Q: The target is an aspartate kinase from Bacteria candidate phyla, possibly a single domain of it: MKIRLRNKISRVVLKGVKDRPGIAAKIFTTLGEHGFGIENISETGLSRGRADISFTILDRDLEEVVSLLKTRIASYGAEEVKVDRDVVEIMIRGKDANRPGMAGKVFAILGGLGINIEMITTALNTLTMVIQRNRADEALKALNRRFGDSS

The starting minibinder is: SNRIAVLPVPAGGKRFFLTIYSDGTVEKWVRADGRLRRIAREKYEGLTPEELERIVNEFYELVEKLAQ

Modelled complex:
Amino acid sequence: MKIRLRNKISRVVLKGVKDRPGIAAKIFTTLGEHGFGIENISETGLSRGRADISFTILDRDLEEVVSLLKTRIASYGAEEVKVDRDVVEIMIRGKDANRPGMAGKVFAILGGLGINIEMITTALNTLTMVIQRNRADEALKALNRRFGDSS
Amino acid sequence: SNRIAVLPVPAGGKRFFLTIYSDGTVEKWVRADGRLRRIAREKYEGLTPEELERIVNEFYELVEKLAQ
């Protein structure tokens, strides 16, 4: 499998969104209608009917996205907008990269190293993860050792 | 916070989420019909690499079952 690293992205988290019918769709539809290419979408359920909604965005779009979200924070019932610029994306691409067994192996490898997986997503023949920048080289080396093509 | 991983899995017009916390708490959630609902919450005394792999694989099995 081929493994690639992408820089110049940021993780954005809309914290503590009060859950109600259609809220996640409304947020992502609004971002999409403004032409922002959001990726690696995930949610974390919280207590009292709240959730964190997170994604990655290109660094060049970050200011506009954050401004848009902050303008709407009250209408979303959200508590705050958090930004993490110190992340990288690692993408594993190849046949079966998106199969369930693959994600399990990635969790095992990175968990064994004590590396947090900030976000992980799958698409056709891809598995993408978002890792803290200061652990990215360690993660990339371990993943290449297990899944990389022969050099 | 103490969240160390989240895995979203879209299936059957729904979105499923596995969330793993540093204290060994593991939660499974589904967003269906616009509502977010917790479907499981378990606490592990320690998450070994083998347990993490098993938890993820079982999550996909559960998703496949619930998405049909």
């Amino acid at each position: 499998m081929k493994i690639r690293l992408r820089n110049k992205i940021s993780r954005v988290v809309l914290k503590g969104v009060k859950d109600r019918p259609g809220i996640a769709a409304k947020i992502f539809t609004t971002l999409g209608e403004h032409g922002f290419g959001i990726e690696n979408i995930s949610e974390t359920g919280l207590s009292r009917g709240r959730a964190d909604i997170s994604f990655t965005i290109l660094d060049r779009d970050l200011e506009e996205v954050v401004s848009l979200l902050k303008t709407r924070i009250a209408s979303y019932g959200a508590e705050e907008v958090k930004v993490d610029r110190d992340v990288v994306e690692i993408m594993i691409r190849g046949k079966d990269a998106n199969r369930p067994g693959m994600a399990g192996k990635v969790f095992a490898i990175l968990g064994g190293l004590g590396i947090n997986i900030e976000m992980i997503t799958t698409a056709l023949n891809t598995l993408t993860m978002v890792i803290q920048r200061n652990r990215a080289d360690e993660a990339l080396k371990a993943l290449n050792r297990r899944f990389g093509d022969s050099s | 916070s103490n969240r160390i991983a989240v895995l979203p899995v879209p299936a059957g017009g729904k979105r499923f989420f596995l969330t793993i916390y540093s204290d060994g708490t593991v939660e499974k959630w589904v967003r269906a019909d616009g509502r977010l609902r917790r479907i499981a919450r378990e606490k592990y005394e320690g998450l070994t690499p083998e347990e993490l792999e098993r938890i993820v694989n079982e999550f996909y099995e559960l998703v496949e079952k619930l998405a049909q």

A: All structures and outcomes here are computed predictions, not laboratory measurements.

Q: What does Y60I do in the first trial?

A: It is expected to hurt badly. Tyr60, on the binder's helix, rests against target Pro100 and Ala103, and with isoleucine no reliable complex emerges. A short, branched side chain probably cannot cover that patch as a ring does. The starting design remains the parent.

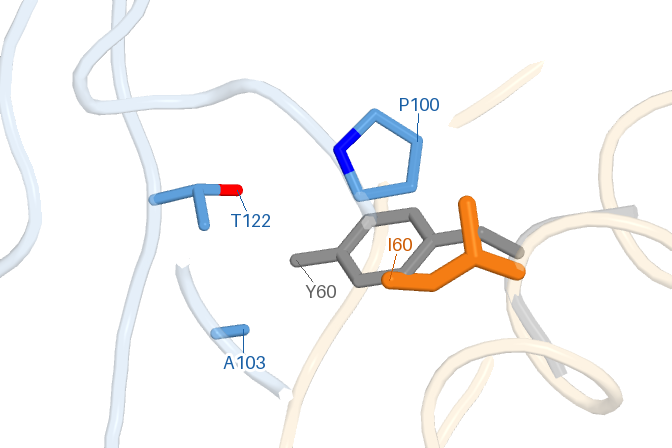
Y60I beside target Pro100, Ala103 and Thr122, with the old side chain gray, the new one orange and target residues blue. The close-ups each come from a single predicted structure, whose polar contacts are dashed; the text goes by what most predictions agree on, which may be fewer bonds.

Q: What about V6I with R31G?

A: The pair is predicted to be very harmful, leaving the docking uncertain, and is dropped. In the parent, Val6 on the first strand hydrogen-bonds backbone to backbone with target Ile120, while Arg31 on the third forms salt bridges with target Asp19 and Glu43. Glycine cannot supply that charge, though either substitution could be responsible.

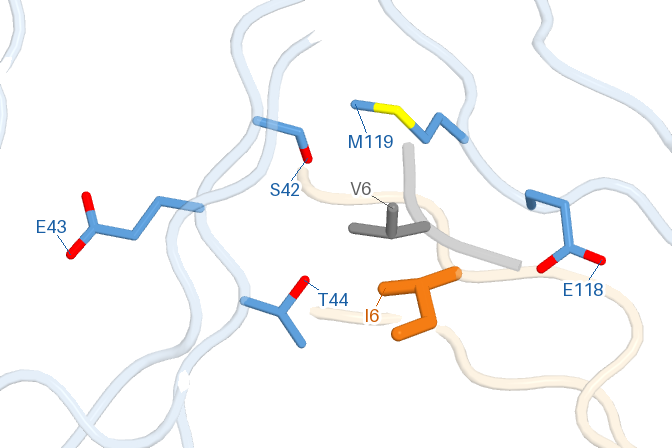
V6I near target Ser42, Glu43, Thr44, Glu118 and Met119.

Q: And K65E, on the helix?

A: It is predicted to be harmless but no improvement, so the parent stays. Neither lysine nor glutamate makes lasting contact with the target, which may be why reversing the charge matters little.

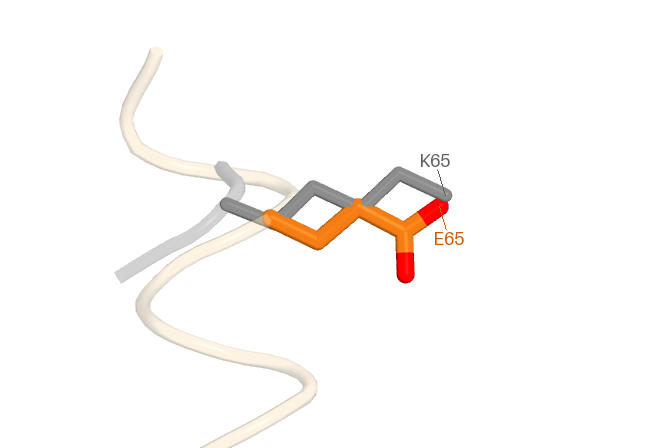
K65E, with no target residue near enough to draw.

Q: How do I4L, F17R and L52I fare together?

A: They are predicted to impair binding severely and are not kept. Ile4 lies against target Asn116 and pairs with the Ile117 backbone, Phe17 on the second strand covers target Ser42 and Glu43, and helical Leu52 meets target Phe107 and Gly111. The variant has no dependable placement, so the cause is unclear.

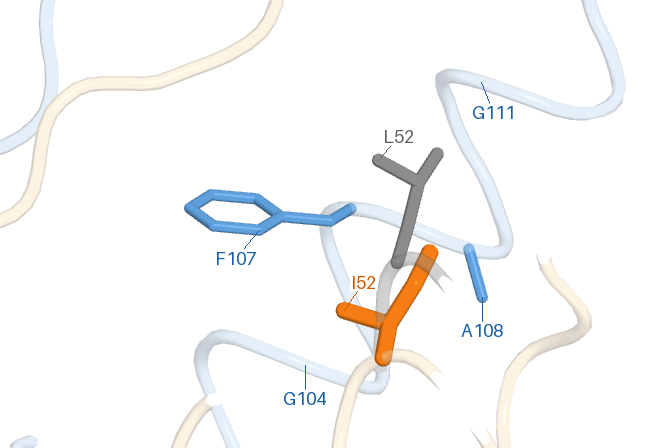
L52I among target Gly104, Phe107, Ala108 and Gly111.

Q: What happens with P49Y?

A: This substitution is expected to hurt greatly, and proline stays. Pro49, early in the helix, sits against target Ala108, whereas the tyrosine variant finds no convincing fit. The larger ring may crowd the target's helix, or the binder may need proline's rigidity.

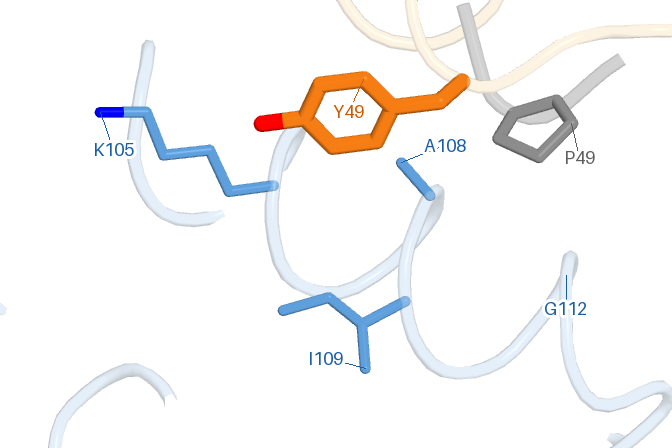
P49Y near target Lys105, Ala108, Ile109 and Gly112.

Q: Suppose V6S, F17H and Y60V come together?

A: The set is predicted to be harmful and is discarded. Ser6 trades the backbone bond to target Ile120 for hydrogen bonds with Glu43 and Thr44, and His17 bonds to the backbone of target Glu43 and Gly45. Val60 reaches target Pro100 but not Ala103. Binder Ile4 also unpairs from target Ile117, while Ile20 and Leu52 leave target Phe107. The new polar contacts apparently cannot replace strand pairing and nonpolar packing.

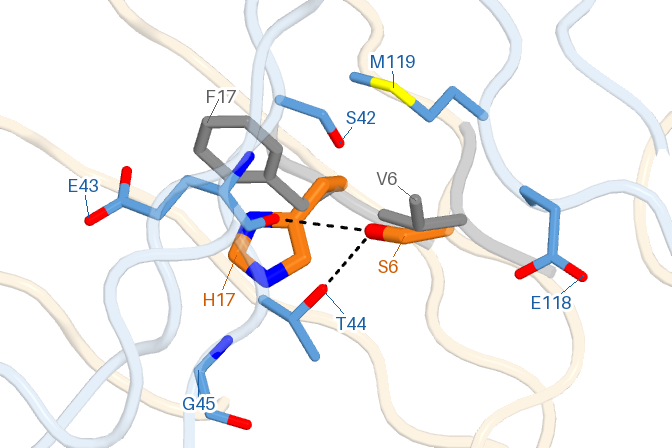
V6S and F17H near target Ser42, Glu43, Thr44 and Gly45.

Q: What of L7Q, Y21W and L36I?

A: They are expected to hurt heavily, giving no trustworthy complex, so the parent stands. Leu7 nestles against target Phe107 and Ile120, Tyr21 only grazes target Thr44 and Gly45, and the Leu36 backbone bonds to target Asp19. Polar glutamine seems ill suited to Leu7's greasy site, but this trial does not isolate it.

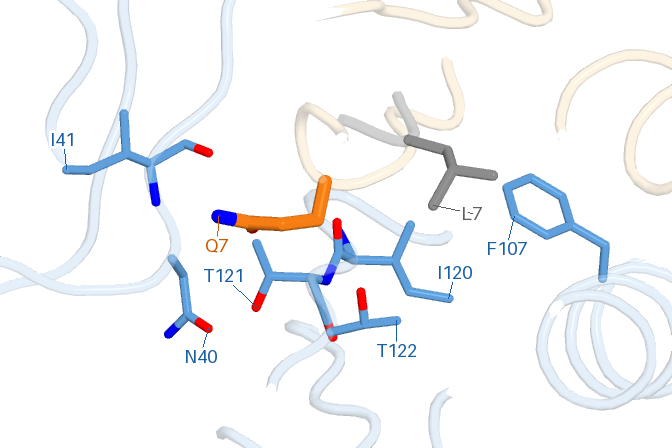
L7Q overlaid on the parent's pose, near target Phe107, Ile120 and Thr122.

Q: And L52Q alone?

A: It is predicted to impair binding, so leucine stays. Leu52 packs against target Phe107 and Gly111, while glutamine merely brushes Phe107. Binder Arg35 gains contact with target Pro21, but an amide is probably a poor cover for the nonpolar patch.

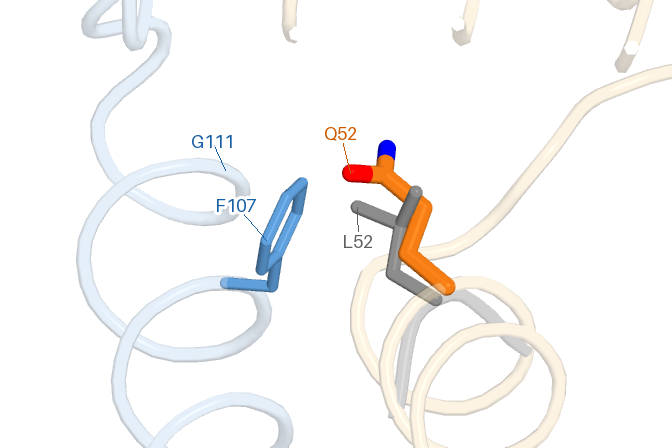
L52Q beside target Phe107 and Gly111.

Q: How does the combination of R31I, L36H and P49T do?

A: It is predicted to be very harmful and is set aside, with no reliable docking. The parent's Arg31 bridges target Asp19 and Glu43, Leu36 bonds to that same aspartate, and Pro49 touches target Ala108. Losing the salt bridges is one plausible cause.

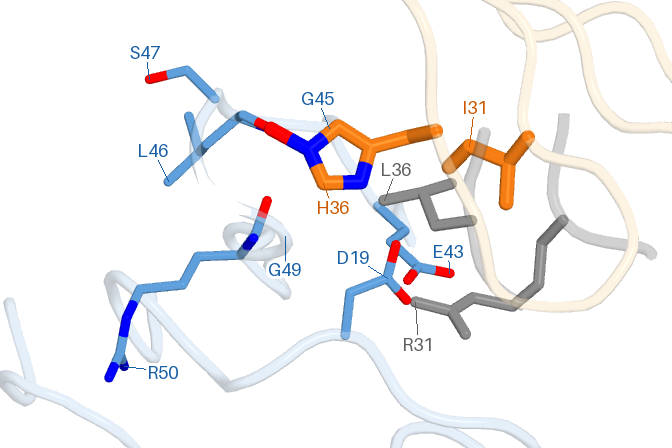
L36H and R31I near target Asp19, Glu43, Gly45 and Leu46.

Q: What does L7M do?

A: It is predicted to improve binding, and this variant becomes the parent. Methionine touches target Phe107 and Ile120 just as leucine does, and binder Val6 adds a backbone hydrogen bond to target Ile117. The flexible, unbranched side chain may let the strand settle more closely.

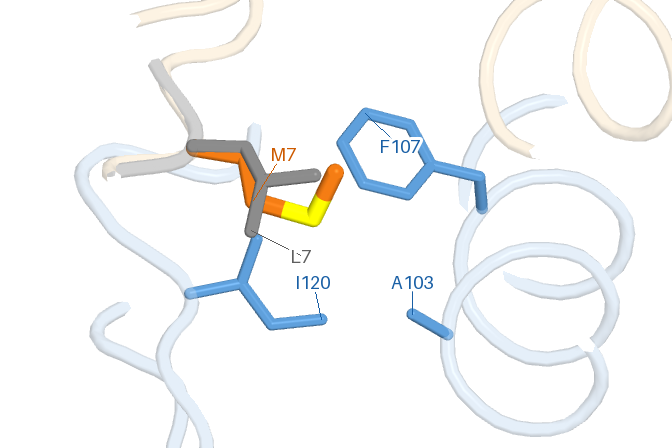
L7M among target Ala103, Phe107 and Ile120.

Q: What about V6I, M7I and P49T?

A: Together they are expected to hurt badly and are dropped. Val6 pairs with target Ile117 and Ile120, Met7 meets target Phe107 and Ile120, and Pro49 meets target Ala108. No credible complex remains to show which substitution matters, though branching near the backbone could cramp position 7.

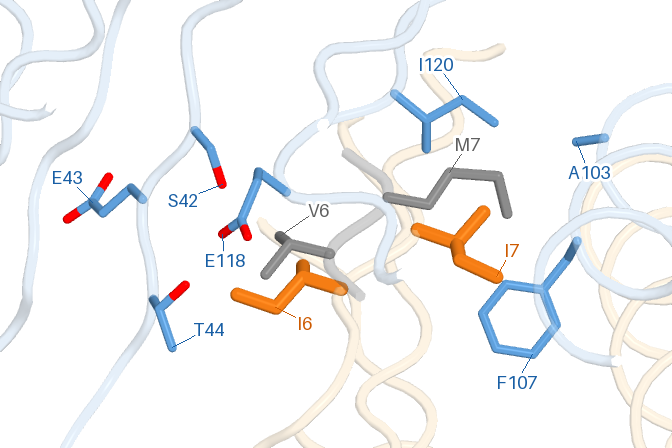
V6I and M7I near target Glu43, Phe107, Glu118 and Ile120.

Q: And I4S with M7H?

A: Binding is predicted to be severely impaired, so the parent is unchanged. Ile4 contacts target Asn116 and Ile117, and Met7 lies on target Phe107 and Ile120. The variant cannot be placed with confidence, perhaps because both replacements make this strand more polar.

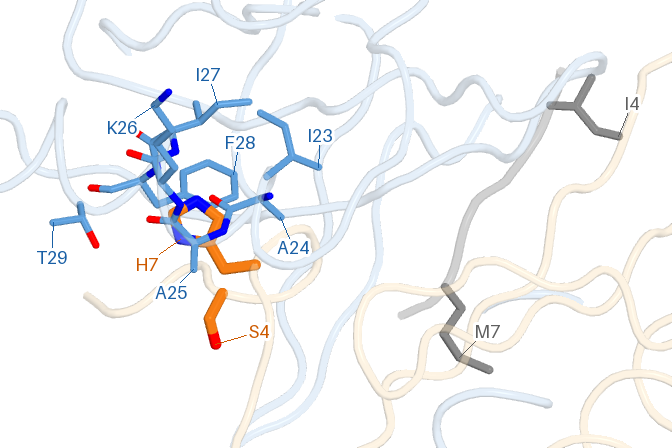
M7H and I4S overlaid on the parent's pose, with target residues Ile23 through Thr29.

Q: How do R3I and L52V turn out?

A: These are predicted to be strongly harmful and are not carried forward. Arg3, in the opening loop, touches target Thr44 and forms a salt bridge with Glu118, despite the like charge of target Arg11 nearby. Isoleucine cannot form that bridge, and valine may fall short of Leu52's partners, target Phe107 and Gly111. With the docking uncertain, neither explanation is established.

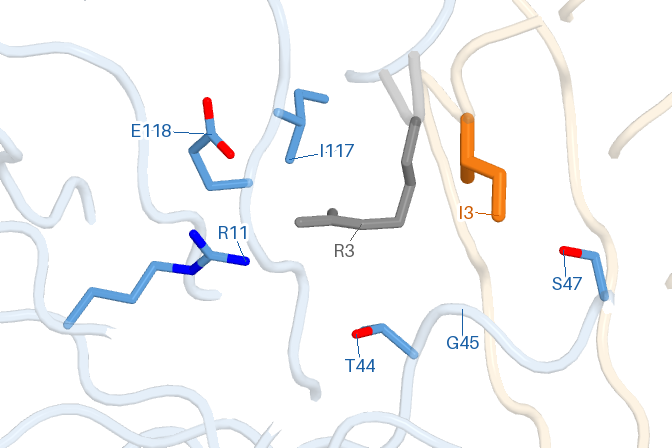
R3I near target Arg11, Thr44 and Glu118.

Q: What follows from A5M and F17T?

A: The pair is expected to hurt and is left behind. Ala5 touches target Phe107, and methionine also reaches Ile117 and Ile120. However, binder Met7 and Val56 lose target Phe107, and Leu52 loses target Gly111, suggesting that the added bulk displaces neighbors. Thr17, meanwhile, scarcely reaches target Glu43, where phenylalanine covers both it and Ser42.

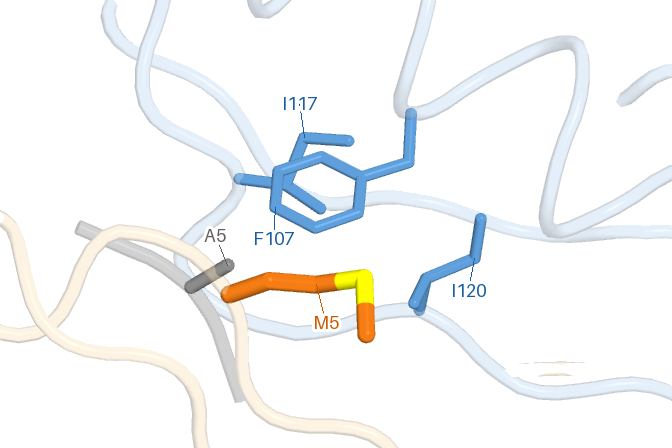
A5M beside target Phe107, Ile117 and Ile120.

Q: What about I4A with Y44R?

A: They are predicted to be helpful, and both enter the new parent. Ala4 gives up isoleucine's contact with target Asn116 and its backbone bond to Ile117. Position 44, on the fourth strand, has no lasting target contact either way. Binder Arg3 moves away from target Arg11 and onto Asn116, Val6 switches a backbone bond from target Ile117 to Glu118, and Met7 loses target Phe107. Reduced charge repulsion may contribute, but the contacts do not clearly explain the gain.

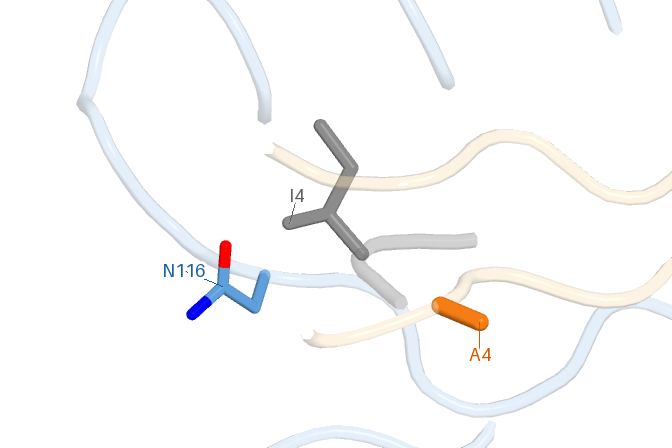
I4A beside target Asn116.

Q: And A4I, P8S and Y60F?

A: This trio is expected to help, and it forms the new parent, with Arg44 retained. Ile4 recovers its contacts with target Asn116 and Ile117. Pro8 packs against target Ser42 and Thr121, whereas Ser8 hydrogen-bonds to the backbone of target Ile41 and pairs with Ile120 and Thr122. Serine has the backbone NH that proline lacks, which plausibly extends the strand pairing. Phe60 covers target Pro100, Ala103 and Thr122, where the previous parent's tyrosine reaches only Pro100. Binder Arg3 gains a salt bridge to target Asp52, though near target Lys15. No single substitution can take the credit.

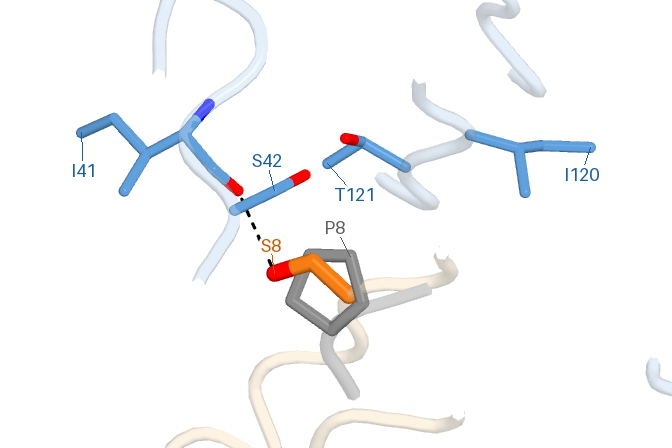
P8S near target Ile41, Ser42, Ile120 and Thr121.

Q: What does R31W do?

A: It is predicted to impair binding, so arginine stays. Tryptophan hydrogen-bonds to target Glu43 but forfeits the salt bridges to Asp19 and Glu43 and the contact with Ala24. Binder Ser8 also unpairs from target Thr122. This acidic site appears to prefer a positive charge, consistent with the glycine and isoleucine combinations.

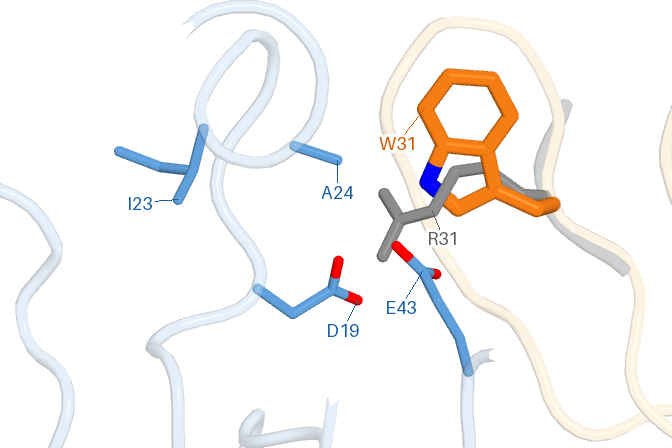
R31W among target Asp19, Ile23, Ala24 and Glu43.

Q: And F17Y?

A: That is predicted to be harmless, with no clear gain, and the parent keeps phenylalanine. Both rings lie on target Ser42 and Glu43. Tyrosine adds a hydrogen bond to Glu43, which may only offset the cost of taking those groups out of water.

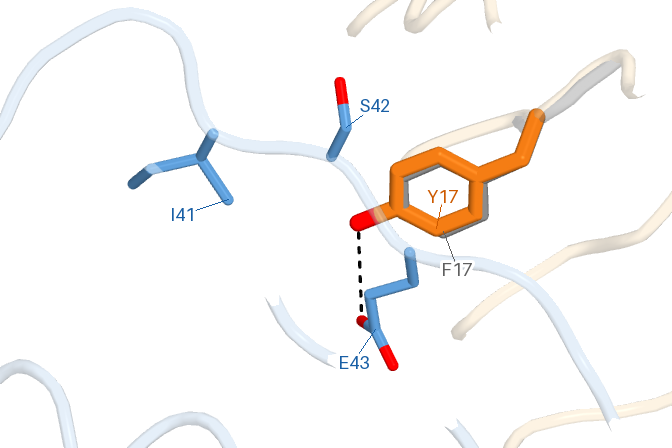
F17Y beside target Ile41, Ser42 and Glu43.

Q: What about L36K with V56I?

A: They are expected to hurt greatly and are not adopted. Lys36 replaces leucine's backbone bond to target Asp19 with a salt bridge to Glu43 and contacts with Thr44 and Leu46. On the helix, Ile56 keeps valine's partners, target Ala103, Gly104 and Phe107. Elsewhere, binder Ser8, Leu18 and Thr19 lose target Thr122, Phe107 and Thr44, respectively. The binder's sheet seems to shift, and either substitution could cause that.

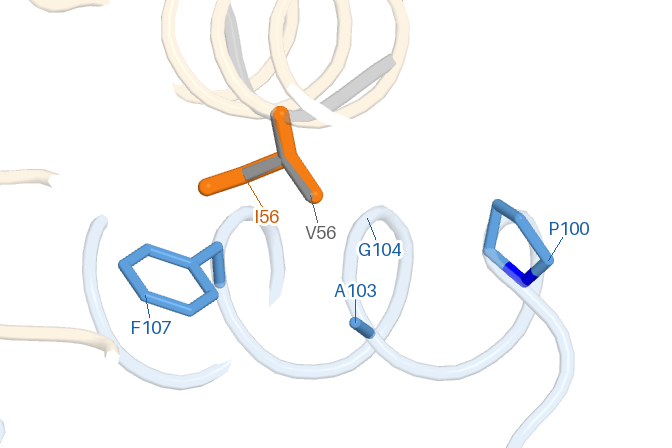
V56I among target Pro100, Ala103, Gly104 and Phe107.

Q: Which design is best overall?

A: The one carrying L7M, P8S, Y44R and Y60F, which has a confidently modelled interface and is predicted to bind far better than the start: SNRIAVMSVPAGGKRFFLTIYSDGTVEKWVRADGRLRRIAREKREGLTPEELERIVNEFFELVEKLAQ

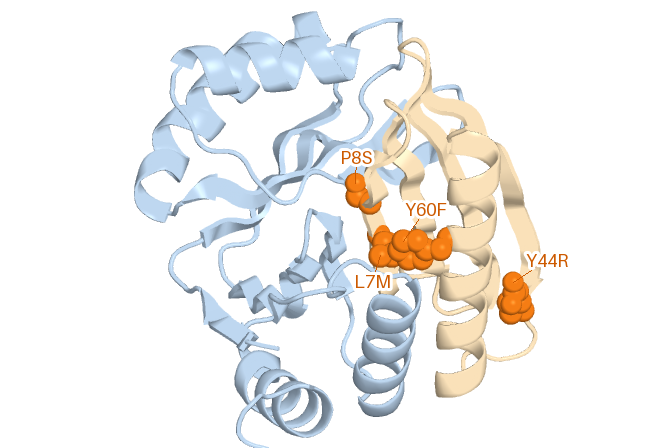
The whole final complex, with the target pale blue, the binder pale orange and side chains that differ from the start as orange spheres.

Q: What does this target want from a binder?

A: The predictions favor a strand, binder positions 4 to 8, paired with the target's backbone at Ile117, Ile120 and Thr122. Serine appears to suit position 8, although it is seen only in combination.

They also favor nonpolar cover for target Phe107 and its helix: small Ala5, flexible Met7, Leu18, Ile20, Leu52 and Val56, flanked by Pro49 and an aromatic ring at 60. On the polar side, they favor Arg31 between target Asp19 and Glu43, Leu36 with its backbone bond to Asp19, and phenylalanine or tyrosine at 17.

The changes to avoid are a bulky ring at 49, a polar side chain at 52, a short branched one at 60 and loss of the charge at 31. Extra hydrogen bonds or salt bridges bring no predicted benefit when they come at the expense of strand pairing and packing around target Phe107.